Engineer: The target is Rnk, an RNA polymerase-binding protein from Cytophagales, or possibly one domain of it.

Target sequence: MNTLIISRLDYQRLQQWIGRAKTDFNFSNNQTNEILRTVNEATLLDPADMPADVVTMNSRVRLTYPESNHTLEVQLVYPELANIEKKRISIFAPLAVAILGCRQGTLTKMNTPNGTVTIKIEEVIYQPEAAGHMAL

Starting binder, a 67-residue minibinder: SSDEEEVRRLKRLLKREYGVSDEKLERIIRIFREDDDDGDGDDYSAAILALLLLRAELEDEARRRRR

Folding the sequences together gives this model.
Amino acid sequence: MNTLIISRLDYQRLQQWIGRAKTDFNFSNNQTNEILRTVNEATLLDPADMPADVVTMNSRVRLTYPESNHTLEVQLVYPELANIEKKRISIFAPLAVAILGCRQGTLTKMNTPNGTVTIKIEEVIYQPEAAGHMAL
Amino acid sequence: SSDEEEVRRLKRLLKREYGVSDEKLERIIRIFREDDDDGDGDDYSAAILALLLLRAELEDEARRRRR
């Protein structure tokens, strides 16, 4: 089982968002429990120590779907910034849950109604930690 | 078992549950297909992903607007 890496800053922000989702917005336990498992099982590093090839919050990444050889570029964001037309994907979306904390070159799976879709993290194009943009 | 059938189901759900127009559905699907090298018009994997992500965004918005 691959060990996920999440920055301590992202962990703190995710916990705040999960709490709001449960208390203020009536999100289902399924939606919040999946991301909770991911963040609670991850290795936590300070932002300055994050490897540059790890998908973090606000990262822009290129993904490949090996079965169809289709590629896709997305940015992971907190829910208030979500905008699917700009490919800004909320952390609560299934794709974001599947890729957060994964390293470039790994394969991961996203659950769909028709089964699982395998996704490869082809490239971390922009990572705030690597670019020195810690205040995002 | 058909990805085409799943695309149709997701479109129907989004229209019924959230009032999404056909024009918006087509735009979102096109956006997610644009990263493909040759833009294959029958890439149902990209369409399914686009529609699932749209669904997630709309569910999130609906929950945040609840009073």

What is the site like?

Analyst: It spans a target strand carrying His70 and Leu72, a loop with Ile84, Glu85 and Lys87, and a hydrophobic patch around Phe25, Phe27 and Pro79. The binder presents its second and third helices. All structures and binding changes here are computed, not measured.

Engineer: Take arginine 67 to glutamine, at the binder's tail. Is predicted binding tighter, looser or the same?

Analyst: About the same. Neither side chain holds a steady target contact, so the starting design remains the current lead.

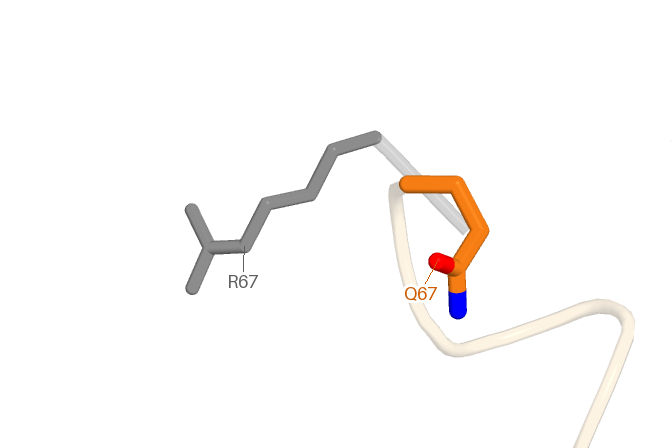
Arginine 67 to glutamine, with the old side chain gray, the new orange, and no target residue (otherwise blue) close enough to draw. Each close-up shows one of several predicted models, with close polar atoms joined by dashes; some don't hold up in repeat predictions, and the text doesn't count them.

Engineer: Might a candidate with alanine 46 to isoleucine, glutamate 57 to histidine and arginine 64 to methionine, all in helix 3, bind more poorly?

Analyst: No, it should bind better, and becomes the current lead. Met64 keeps arginine's contacts with target Phe25 and Pro79 and adds Trp17 and Phe27, a plausible fit for a flexible, nonpolar chain. Ile46 still meets target His70, while His57 stays against Ile84 but loses a backbone hydrogen bond. No single change can be credited.

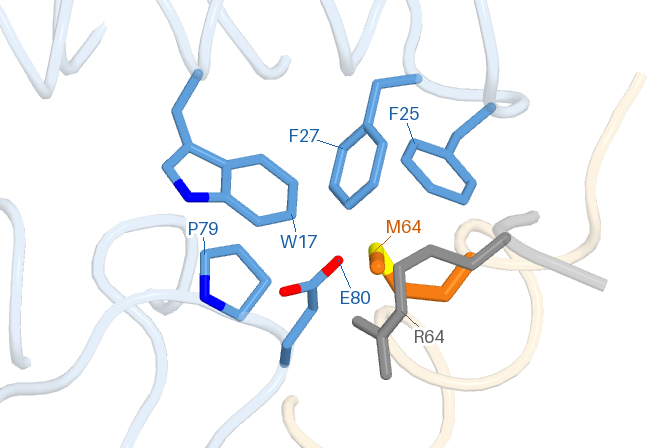
Arginine 64 to methionine, with target Trp17, Phe25, Phe27 and Pro79.

Engineer: What happens with aspartate 60 to tyrosine and arginine 63 to tyrosine in helix 3, plus arginine 67 to glutamate?

Analyst: Binding probably deteriorates. Tyr60 trades target Phe27 for Pro79 and Phe92. Position 63 loses hydrogen bonds to target Asn26 and Gln31, and position 67 loses those it makes to the target backbone in this lead. Those losses may outweigh the new packing.

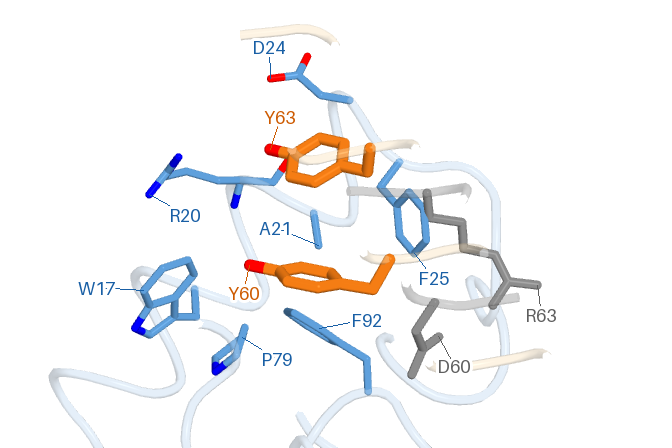
Aspartate 60 and arginine 63 each to tyrosine, with target Phe25, Pro79 and Phe92.

Engineer: Does affinity rise or fall with arginine 27 to tyrosine, isoleucine 28 to arginine and alanine 56 to lysine?

Analyst: Predicted affinity falls sharply, and no reliable bound arrangement emerges. In the lead's helix 2, Arg27 pairs with target Glu85 and Ile28 rests on Ile84; in helix 3, Ala56 grazes target Ala93. Removing a salt bridge and putting charges against nonpolar surface could both hurt.

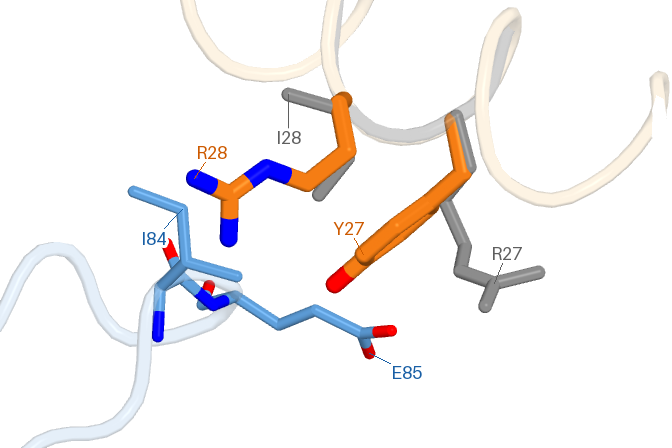
Arginine 27 to tyrosine and isoleucine 28 to arginine, overlaid on the earlier pose beside target Ile84 and Glu85.

Engineer: Is leucine 49 to alanine, in helix 3, favourable or unfavourable?

Analyst: Favourable in the prediction, and it is carried forward. Leucine lies against target Leu72, whereas alanine only brushes that residue and Tyr65. Binder Ala56 now settles onto target Ala93, so less bulk may let the helix seat better.

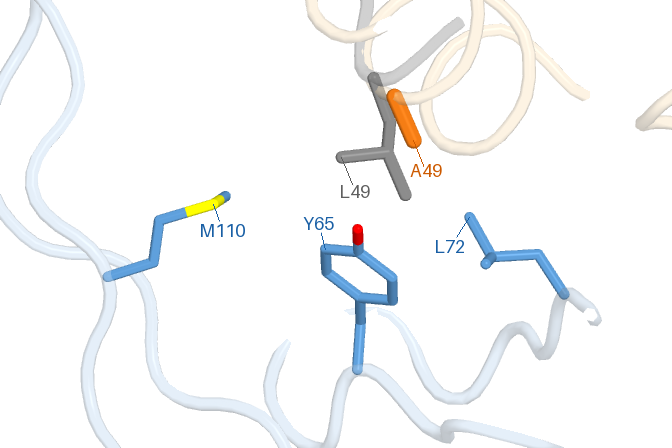
Leucine 49 to alanine, with target Tyr65, Leu72 and Met110.

Engineer: How would you classify serine 2 to proline, with arginine 66 and arginine 67 each to glutamine?

Analyst: Detrimental, as modelled. Position 2 has no steady contact either way. The glutamines hydrogen-bond to target Asn26 and Asp24, but the arginines' packing on Phe25 disappears, as does binder Arg65's bond to Asn26. Long tail side chains may suit that aromatic surface better.

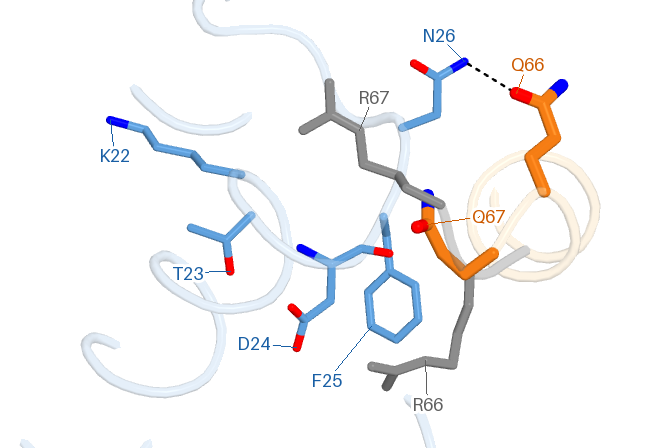
Arginines 66 and 67 to glutamine, with target Asp24, Phe25 and Asn26.

Engineer: What is the verdict on phenylalanine 32 to leucine, in helix 2?

Analyst: Much looser, by prediction. Leucine still reaches target Ile84 and Lys87 and adds Leu72, but binder Asp35 loses its backbone hydrogen bond to target Glu73. I infer that a broad aromatic ring fills this space in a way leucine cannot.

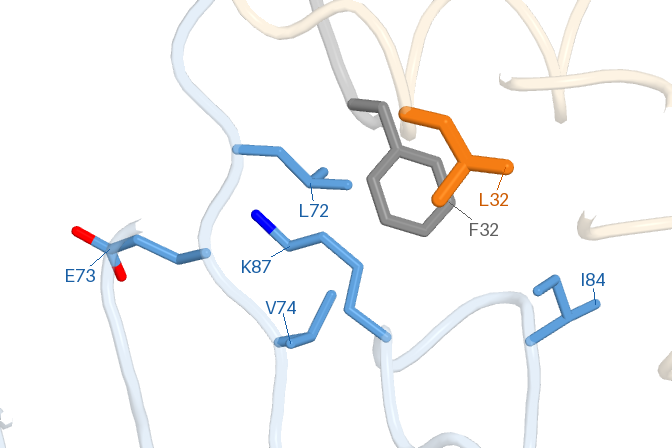
Phenylalanine 32 to leucine, with target Leu72, Ile84 and Lys87.

Engineer: Might leucine 54 to phenylalanine, in helix 3, weaken binding?

Analyst: No, binding should be similar. The ring leans on target Ile84, which leucine only skims, but the extra contact brings no evident benefit. The lead keeps leucine.

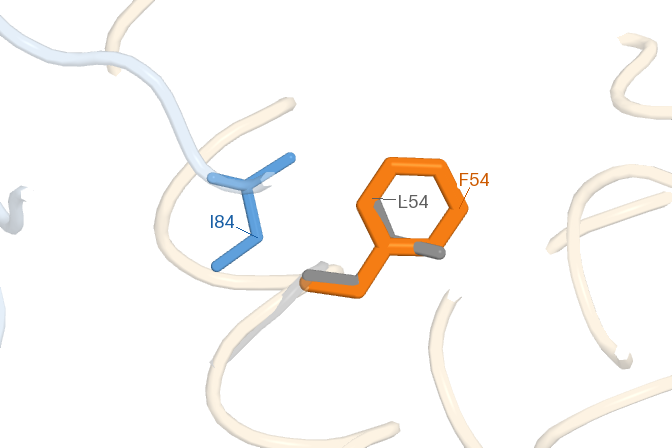
Leucine 54 to phenylalanine, with target Ile84.

Engineer: What follows from aspartate 36 to glutamine in the loop, with aspartate 43 to serine and arginine 55 to tryptophan in helix 3?

Analyst: Binding probably deteriorates greatly. Gln36 adds a hydrogen bond to target His70, position 43 stays out of contact, and Trp55 covers target Pro94, Thr112 and Pro113, where arginine hardly reaches. However, binder Asp35 again lets go of target Glu73, so the new contacts may come with a poorer overall fit.

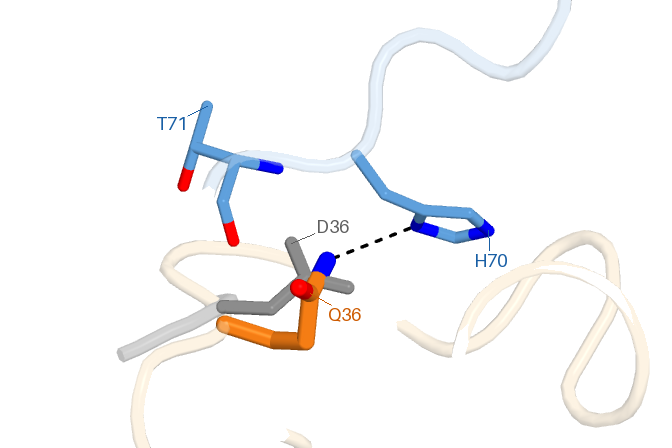
Aspartate 36 to glutamine, with target His70 and Thr71.

Engineer: Is affinity gained or lost with isoleucine 31 to glycine, histidine 57 to tryptophan and methionine 64 to leucine?

Analyst: A large loss is predicted, with no dependable placement on the target. Glycine removes packing against target Glu85 and Lys87 and may destabilize helix 2. Tryptophan could crowd target Ala82 and Ile84, and branched leucine may fit the aromatic patch less well. These possibilities cannot be separated.

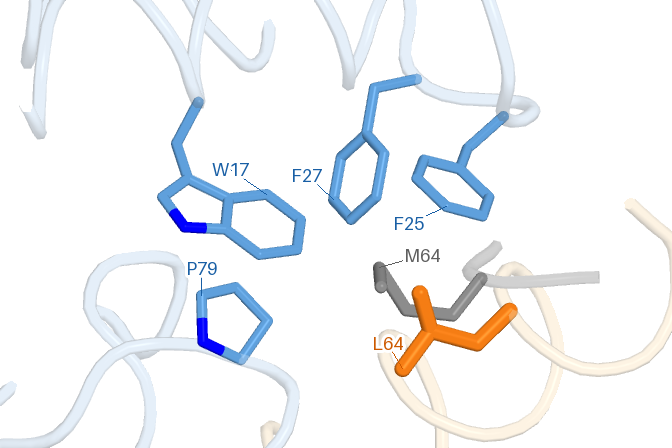
Methionine 64 to leucine, overlaid on the earlier pose beside target Trp17, Phe25, Phe27 and Pro79.

Engineer: Is isoleucine 28 to valine favourable?

Analyst: It looks neutral in the model. Both branched side chains rest on target Ile84, so the extra carbon seems dispensable.

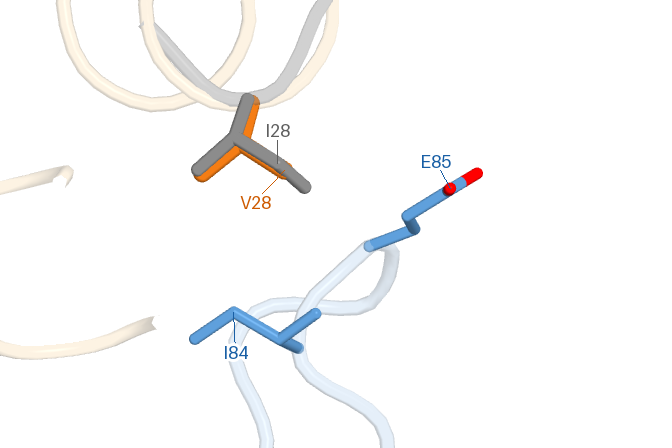
Isoleucine 28 to valine, with target Ile84 and Glu85.

Engineer: Is isoleucine 28 to valine, together with aspartate 38 to asparagine and isoleucine 46 to valine, enhancing, neutral or detrimental?

Analyst: Predicted neutral, so the lead stands. The valines preserve contact with target Ile84 and His70, and the binder's loop residue 38 goes from no steady contact to just grazing target Asn69.

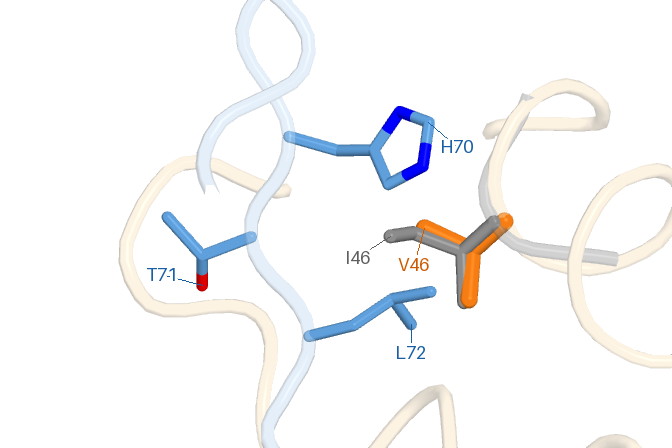
Isoleucine 46 to valine, with target His70, Thr71 and Leu72.

Engineer: Tighter or looser with phenylalanine 32 to lysine, leucine 54 to methionine and arginine 66 to leucine?

Analyst: Far looser is expected, with no trustworthy complex. Lysine would put positive charge beside target Lys87 in place of the ring, making it a likely cause. Still, the changes near target Ile84 and Phe25, at 54 and 66 respectively, could contribute.

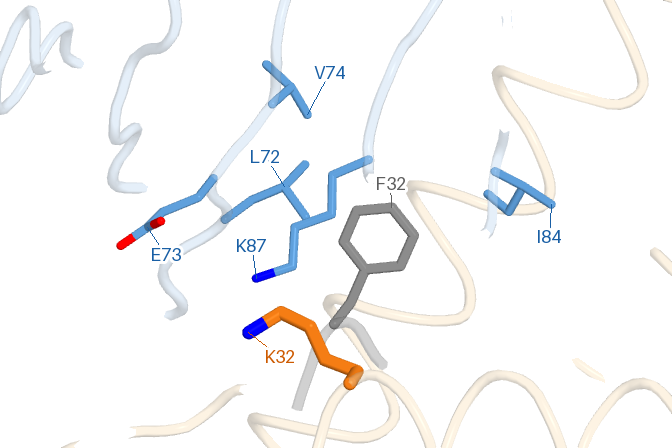
Phenylalanine 32 to lysine, with target Leu72, Ile84 and Lys87.

Engineer: Might aspartate 38 to asparagine alone bind more poorly?

Analyst: No, similar binding is expected. Neither residue steadily touches the target here, and the lead is unchanged.

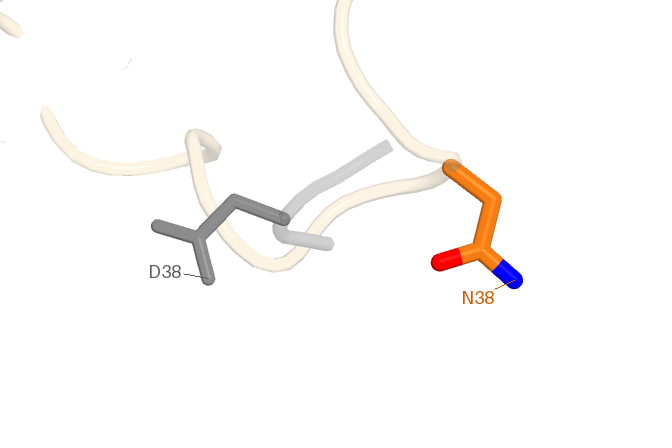
Aspartate 38 to asparagine, with no target residue near enough to draw.

Engineer: What happens with phenylalanine 32 to tryptophan, isoleucine 46 to alanine and aspartate 60 to glutamate?

Analyst: Binding probably stays level, and none is kept. Trp32 retains target Ile84 and Lys87 and adds Leu72, Val74 and Ile89, consistent with an aromatic preference. Ala46 still meets target His70, and Glu60 keeps aspartate's hydrogen bond to target Ser90 while reaching Phe92. Gains and losses could be cancelling.

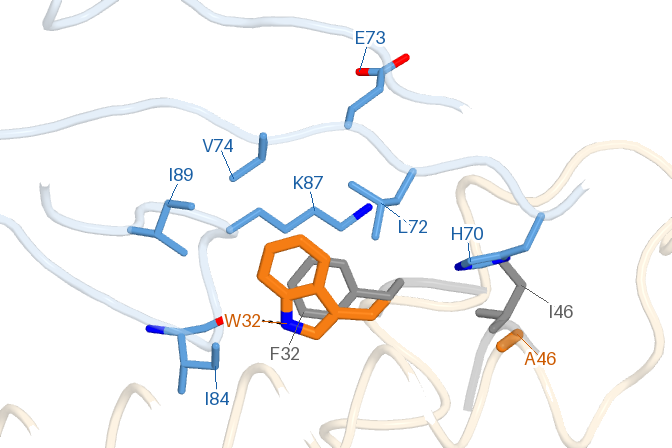
Phenylalanine 32 to tryptophan and isoleucine 46 to alanine, with target His70, Leu72, Val74, Ile84, Lys87 and Ile89.

Engineer: Does affinity rise or fall with aspartate 38 to asparagine, leucine 52 to glutamine and aspartate 60 to isoleucine?

Analyst: Predicted affinity rises, making this the current lead. Ile60 exchanges the hydrogen bond to target Ser90 for packing on Phe27, Ser90, Phe92 and Ala93, largely nonpolar surroundings. Asn38 bonds to the backbone of target Asn69, and Gln52, in helix 3, gives up a faint touch on target Thr112. Asn38 alone looks neutral, but the contributions within this combination remain unresolved.

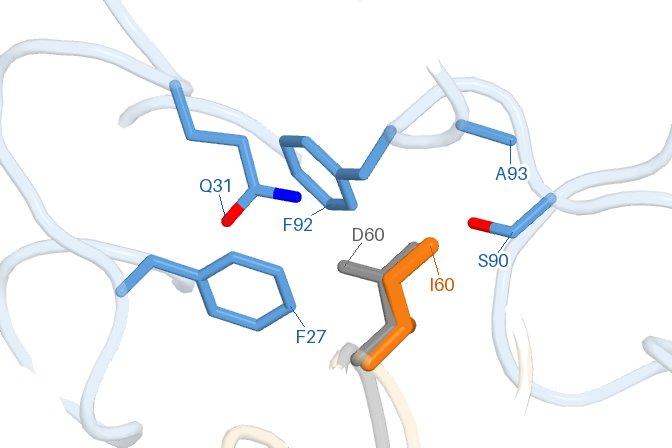
Aspartate 60 to isoleucine, with target Phe27, Ser90, Phe92 and Ala93.

Engineer: Are isoleucine 31 to tyrosine, phenylalanine 32 to glutamate and methionine 64 to tryptophan favourable together?

Analyst: Strongly unfavourable, as computed. Glu32 forms a salt bridge with target Lys87 but abandons Leu72 and Ile84. Tyr31 loses target Lys87, and Trp64 swaps target Phe25 for Ala21 and Phe92. The charge pair apparently cannot offset the lost packing.

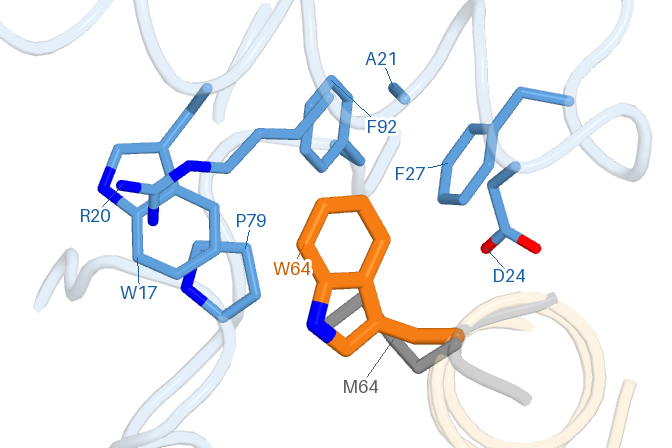
Methionine 64 to tryptophan, with target Trp17, Ala21, Phe27, Pro79 and Phe92.

Engineer: Which design is best overall?

Analyst: The one carrying Asn38, Ile46, Ala49, Gln52, His57, Ile60 and Met64. It is predicted to bind far better than the start, with a confidently modelled interface.

Final sequence: SSDEEEVRRLKRLLKREYGVSDEKLERIIRIFREDDDNGDGDDYSIAIAALQLLRAHLEIEARMRRR

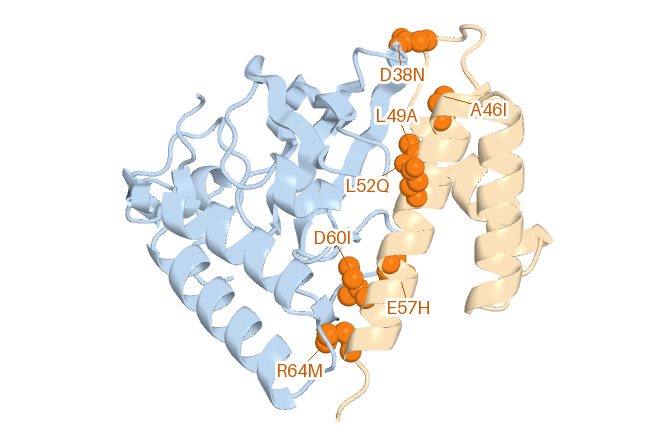
The final complex, target pale blue and binder pale orange, with changed side chains as orange spheres.

Engineer: What does this target want from a binder?

Analyst: The predictions favor an aromatic residue at binder position 32, against target Leu72, Ile84 and Lys87, and a small one at 49. With less certainty, since these changes come in groups, they favor isoleucine at 60 and methionine at 64 on the aromatic patch around target Phe27.

The favored designs also keep branched nonpolar residues at 28 and 31, Arg27 paired with target Glu85, Asp35 bonded to target Lys87 and the Glu73 backbone, and arginines at 63, 66 and 67 along the target's Phe25 loop. Positions 46 and 54 appear tolerant. Avoid leucine or a charge at 32, and be wary of adding bulk merely to gain contacts.